Designing a minibinder against TsaE

The target is the tRNA threonylcarbamoyladenosine biosynthesis protein TsaE from a Planctomycetota bacterium.

Target sequence: MAADDTGARVLASDSPEATLALAEALGRVLPADSVVALTGELGAGKTCFVRGLARGLGIAEVVASPTYTLMQSYAGGRLPLYHFDAWMEGREKALFADGGDEWLRAGGVAAVEWADRVAEWLPEPRLAVVLEHLGPDSRAVRLSVVGGAVQAVGGASGAVLAGLIGSLPLPPGVSEGASPGNPGRP

Starting binder sequence: MSKAERELLRKYIDKMNRVNSYEEMDEYFEEFYKDVKELFSDKSEEEVDQIYEKGRRFLATIGEARLDSL

Backbone model:
Amino acid sequence: MAADDTGARVLASDSPEATLALAEALGRVLPADSVVALTGELGAGKTCFVRGLARGLGIAEVVASPTYTLMQSYAGGRLPLYHFDAWMEGREKALFADGGDEWLRAGGVAAVEWADRVAEWLPEPRLAVVLEHLGPDSRAVRLSVVGGAVQAVGGASGAVLAGLIGSLPLPPGVSEGASPGNPGRP
Amino acid sequence: MSKAERELLRKYIDKMNRVNSYEEMDEYFEEFYKDVKELFSDKSEEEVDQIYEKGRRFLATIGEARLDSL
């Protein structure tokens, strides 16, 4: 079944700094065992979003996603951040098959870039973040809950995640998208 | 996976993301094995070996991806 329009919030970010600030706002409030599934083309801002999440968690260490880094763990903030990048074909599924999935609800925030490549490993409910280009520095940011009716196992519930999306304060440079509440286009 | 096992693996995830050669990666596997034995010193040798092998495969995937990037 297609995602429910009532569970999605479409935002526009006018700069990388605005995208980072939006993710920072989310990182301040995400509960333990939140899974953030990031999708978007190369250069759409996924790693920028993860840096924002880390900042919101109060993690001082610089988040980097060099090509071929599959997983990194960051401590020192309100919760640990488990950062996965599933871009590297052939190794992304092996990582999860060899125990990577155990980190997704391990008491921190799991941020998964290229999440569509490993969707079968990702638990529900989870937060989906879709980043799309609107211009050189501008992005559409779609926030939604996947599997919002599924009973959470030791983690953030669909209701909690949906409430966080709905109440998220928008930093400067971030506004409601062009068509709030409009069904997604193919 | 226990909290203690996660913290141990966290140490080696960081090492594997910074590894510069297969020789260095093998040294980290030797260190990891010693740390697993110490952490789980009251478990059987077979149980320790199973914990080690699971962690080793996970860490190897990370380290090999890192080495491929060099």

All structures and binding outcomes here are computational predictions, and none has been measured.

1. Problem: What happens when the starting binder takes L9→Y and I13→L in helix 1, with E64→Q in helix 3? Solution: The modelled interaction gets much weaker, so the start remains the working design. Y9 still lies against the target's W103, but L13 loses that ring and keeps only target M71. Neutral Q64 merely grazes target R91, where glutamate formed a salt bridge. Either loss could matter, and this variant cannot separate them.

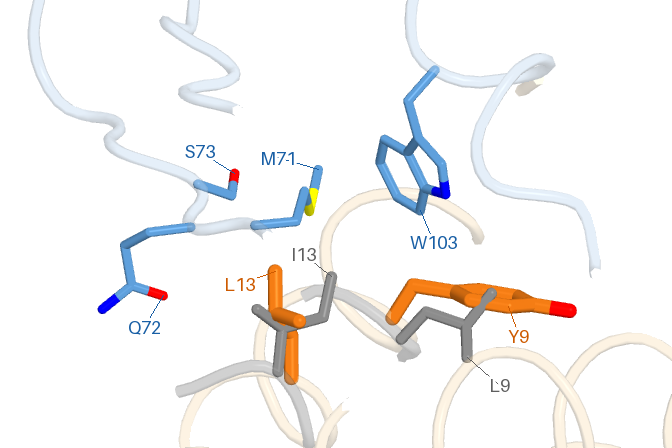
I13→L and L9→Y near target M71 and W103, with old side chains in gray, new ones in orange and target residues in blue. Each close-up shows one of several predicted models, with close polar atoms joined by dashes; the text follows the consensus of the predictions, so the two can differ.

2. Problem: How does the binder fare with R6→N, R18→F and F58→L? Solution: The predicted effect is negative, and the mutations are dropped. F58 spanned the target's L95, G99, G100 and W103, whereas the smaller leucine reaches only W103, perhaps leaving this hydrophobic patch underfilled. N6 loses target A106, and binder E64 loses its salt bridge. Position 18 makes no lasting contact with either side chain.

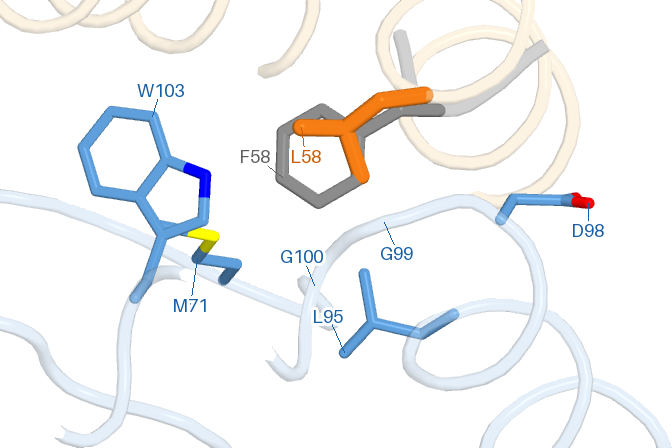
F58→L beside target L95, G99, G100 and W103.

3. Problem: What does A65→L do on its own in helix 3? Solution: It is predicted to weaken binding, and alanine stays. Leucine keeps alanine's contacts with the target's L70 and M88 and adds Y68 and R91. Touching more of the target is therefore no guarantee of improvement. The site may be too tight for leucine, though the contacts alone do not explain the result.

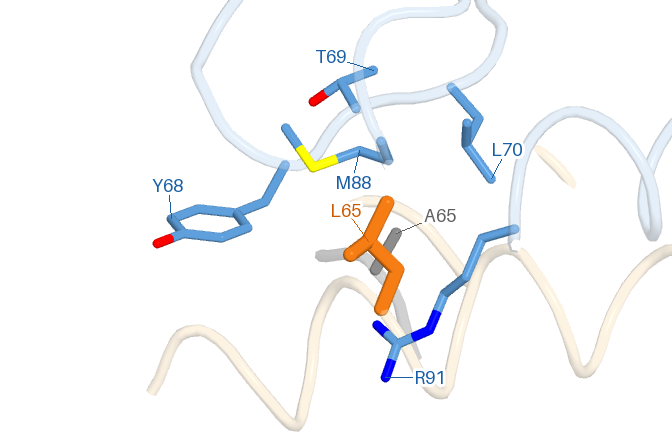
A65→L among target Y68, L70, M88 and R91.

4. Problem: Suppose we combine R6→Y, N17→S and I62→M. What follows? Solution: The variant is far inferior by the score and is set aside. It has no reliable placement on the target, so we can read only the old contacts. R6 lay against target W103 and A106, N17 hydrogen-bonded to the backbone of target M71, and I62 touched target L95. Serine may be too short for that hydrogen bond, but any of the mutations could be responsible.

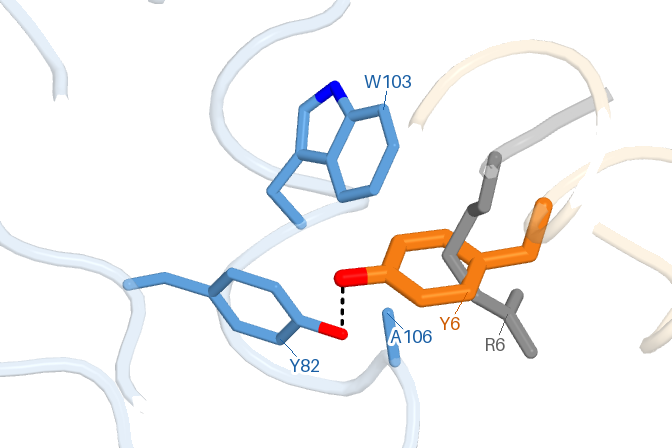
R6→Y near target Y82, W103 and A106.

5. Problem: What should we expect from N17→K, K54→L and A65→M? Solution: A much weaker binder is expected, and the working design stands. The prediction settles on no clear binding mode. Leucine cannot reproduce K54's salt bridge with target E102, lysine is a poor geometric substitute for N17's amide, and methionine adds bulk beside target L70 and M88. Each is a plausible cause.

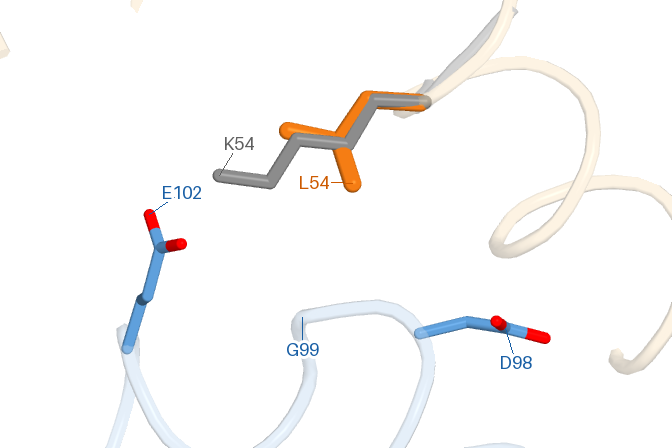
K54→L near target D98, G99 and E102, with the variant overlaid on the earlier design's pose.

6. Problem: How do L9→Y, R18→P and A65→N affect the design? Solution: The modelled interaction becomes far weaker, with no dependable docking, and none is kept. Position 18 had no stable target contact, but proline there could kink helix 1 right beside N17. Asparagine brings a polar group to the target's greasy L70 and M88, while tyrosine enlarges the side chain facing target W103. Their separate effects are unknown.

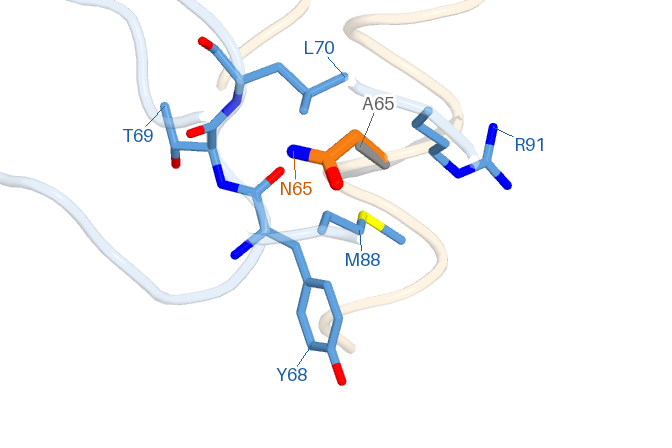
A65→N near target L70, M88 and R91, with the variant superimposed on the earlier design's pose.

7. Problem: What comes of R6→F, R10→L and F58→L together? Solution: They are predicted to weaken binding greatly and are discarded. The complex is too uncertain to show new contacts. R10 had hydrogen-bonded to the target's S73 and touched A75, and a leucine side chain cannot make that bond. Both variants carrying L58 have now lost ground, though always alongside other mutations.

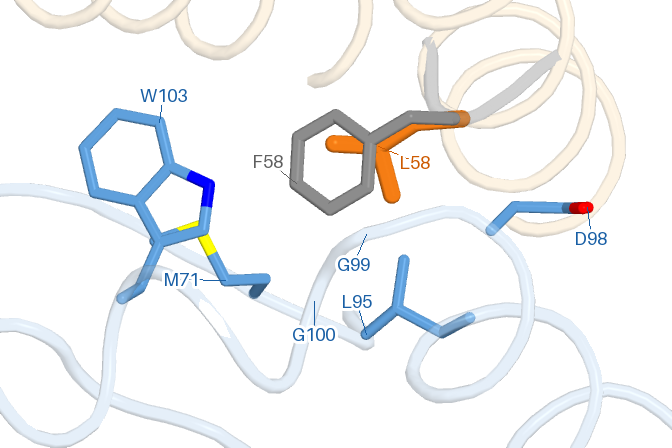
F58→L near target L95, G100 and W103, with the variant laid over the earlier design's pose.

8. Problem: What is the effect of R6→I alone, early in helix 1? Solution: The modelled interaction gets stronger, and this variant becomes the working design. Isoleucine keeps the contact with target W103 and gives up A106. Arginine formed no salt bridge or hydrogen bond with the target here, so a compact hydrocarbon may cover the tryptophan ring at less cost than a long, charged chain.

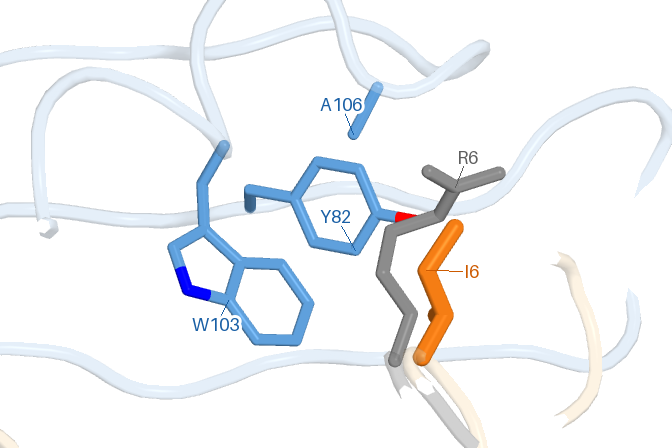
R6→I beside target Y82, W103 and A106.

9. Problem: Building on that design, what do I6→V, L9→D, E64→D and A65→K do? Solution: The predicted effect is strongly negative, so the working design is unchanged. No trustworthy complex emerges. Valine offers target W103 less surface, and aspartate puts a negative charge against that ring, close to target E102. In helix 3, D64 shortens the acid that paired with target R91 in the starting design, and K65 brings a like charge near that arginine. Any of these might contribute.

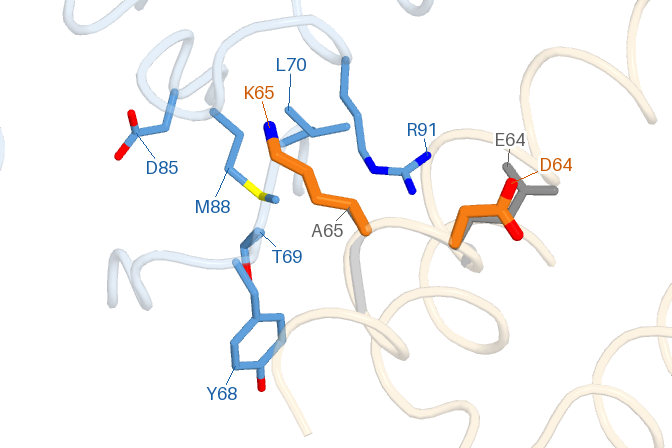
A65→K and E64→D near target L70, M88 and R91, with the variant placed on the earlier design's pose.

10. Problem: N17→Q lengthens a helix 1 side chain by one methylene. What is the result? Solution: The variant is expected to be a far weaker binder, and asparagine is retained. Its position on the target becomes uncertain. N17 hydrogen-bonded to the backbone of target M71, on a strand, where the partner atom has little freedom to move. Glutamine has the same amide, so exact reach probably matters. That also fits the variants containing S17 and K17.

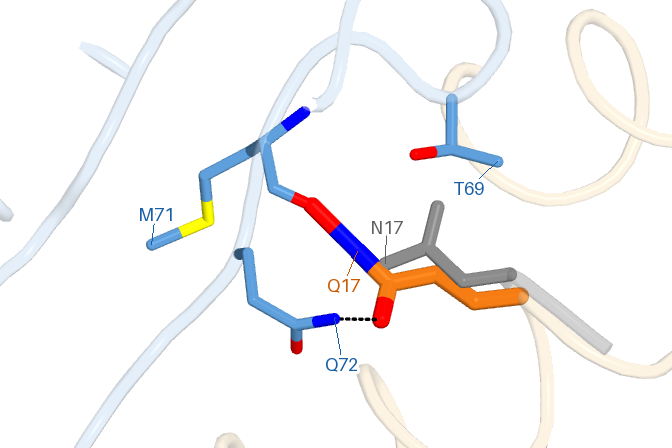
N17→Q near target T69, M71 and Q72.

11. Problem: What happens with F32→L in helix 2, plus F58→M and T61→I in helix 3? Solution: The combination is predicted to strengthen binding, and all three mutations are carried forward. I61 trades threonine's contact with target R91 for A94 and D98 while keeping L95, plausibly giving that helix a better nonpolar partner. M58 releases target L95 but still covers G99, G100 and W103. Position 32 stays off the interface, and binder E64 loses its salt bridge to target R91. No single mutation can be credited.

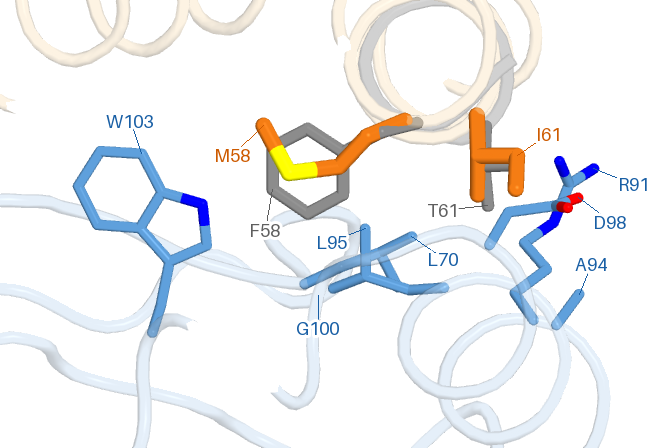
F58→M and T61→I against target A94, L95, D98 and W103.

12. Problem: How does this design respond to I6→L, I13→F, M58→L and R66→E? Solution: The result is far inferior by the score, lacks a credible binding arrangement and is not adopted. Positions 6, 13 and 58 all touched target W103, so reshaping them together may spoil the fit around its ring. R66 had rested on and hydrogen-bonded to target Y68, and glutamate is shorter and oppositely charged.

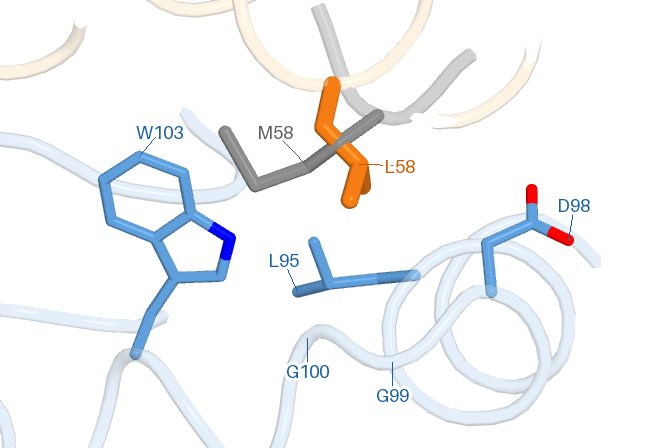
M58→L near target L95, G99, G100 and W103.

13. Problem: What does R10→M do by itself in helix 1? Solution: The modelled interaction weakens sharply, and R10 stays for now. Methionine still touches the target's S73 and W103 and adds Y74 and A75, but loses Y82 and the hydrogen bond to S73. Binder R57 and M58 also lose some contact with target D98 and G100, respectively. In this setting, the added nonpolar contact apparently fails to repay those losses.

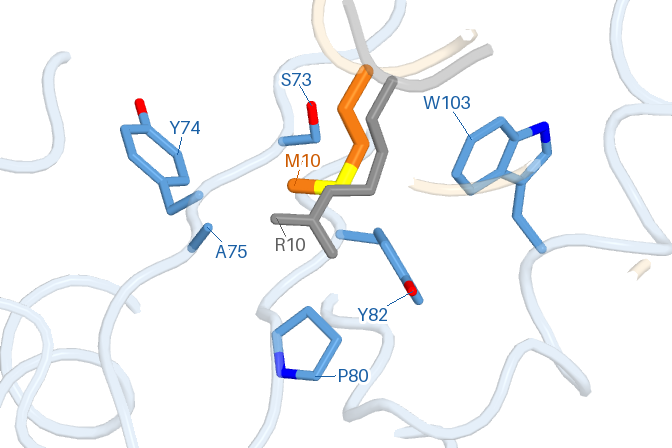
R10→M beside target S73, Y74, A75, Y82 and W103.

14. Problem: What if R10→M comes with L9→R, G63→A and S69→F? Solution: The predicted effect is positive, and this becomes the working design. R9 keeps leucine's contact with target W103 and adds a salt bridge to E102. M10 again forgoes the hydrogen bond, but now spreads across target S73, Y74, A75, P80, Y82 and W103. F69 extends serine's contact with target Y68 to T67, and A63, off the interface, may steady helix 3. Binder M58 also reaches target M71 and L95. Methionine's value at position 10 evidently depends on its companions, though we cannot tell which.

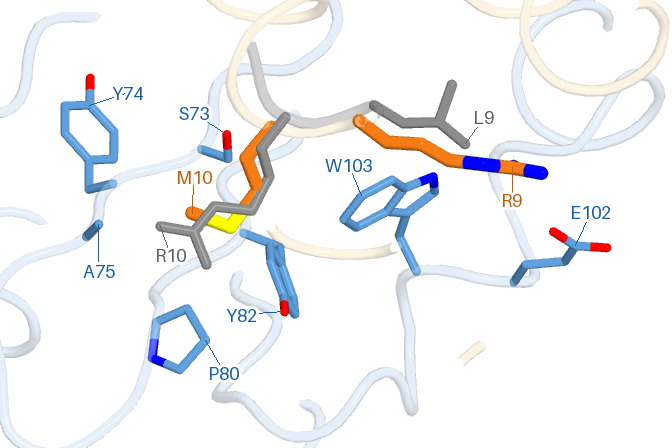
R10→M and L9→R beside target S73, P80, Y82, E102 and W103.

15. Problem: What follows from K54→D, R57→E, E64→D and A65→S, all in helix 3? Solution: Binding is predicted to weaken severely, and the mutations are rejected. The binder no longer settles convincingly on the target. K54 and R57 formed salt bridges with target E102 and D98, so making both acidic probably turns attraction into repulsion. E64 was only brushing target R91, and serine adds polarity where A65 met target L70 and R91.

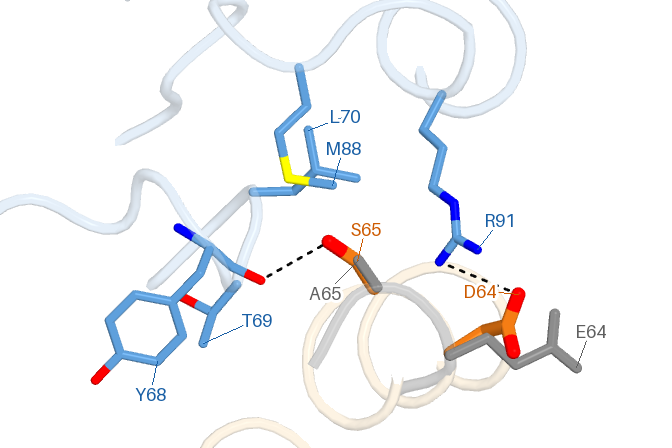
A65→S and E64→D near target Y68, L70, M88 and R91.

16. Problem: What does K54→L do without other mutations? Solution: We expect a much weaker binder, so lysine stays. Leucine gives up the salt bridge with target E102 and touches W103 instead. The start of the binder also rearranges: M1 and I6 leave target W103, while R9 gains a hydrogen bond to its backbone. The lysine's charge pair probably helps hold the interface in register, consistent with both earlier variants that replaced it.

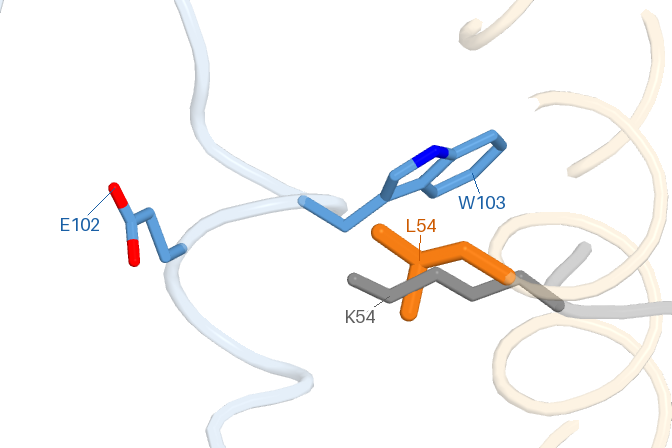
K54→L beside target E102 and W103.

The best design is variant 14, which carries R6→I, L9→R, R10→M, F32→L, F58→M, T61→I, G63→A and S69→F. It is expected to be a far stronger binder than the start, and its interface is modelled with confidence.

Final binder sequence: MSKAEIELRMKYIDKMNRVNSYEEMDEYFEELYKDVKELFSDKSEEEVDQIYEKGRRMLAIIAEARLDFL

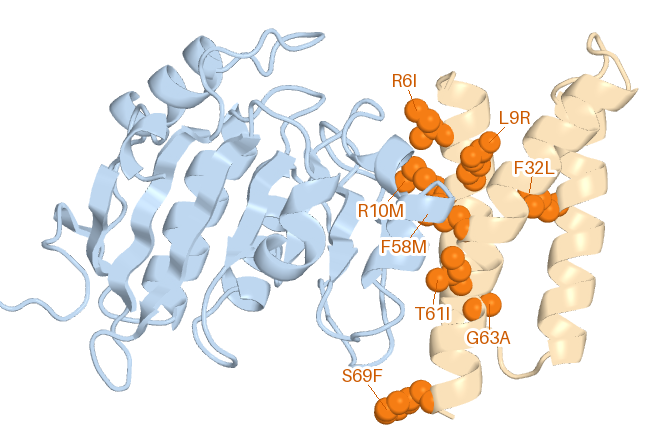
The final complex, with the target in pale blue, the binder in pale orange and side chains that differ from the start as orange spheres.

What does this target want? The predictions favor closely fitted nonpolar side chains around its W103, M71 and L95, supplied by binder I6, I13, M58, I61 and I62. They favor positive charge along its acidic edge, with binder R9 and K54 facing E102 and R57 facing D98. Binder N17 supplies an amide of suitable length for the backbone of target M71. At the far end of helix 3, small A65 sits against target L70, D68 pairs with target R91, and R66 and F69 meet target Y68.

The predictions argue against lengthening N17, enlarging A65 to leucine, removing the charge of K54 or placing acids opposite target D98 and E102. Leucine at 58 appears only in losing combinations. Position 10 is conditional: the predictions favor keeping arginine's hydrogen bond to target S73 when nothing else changes, and accept methionine together with R9, A63 and F69.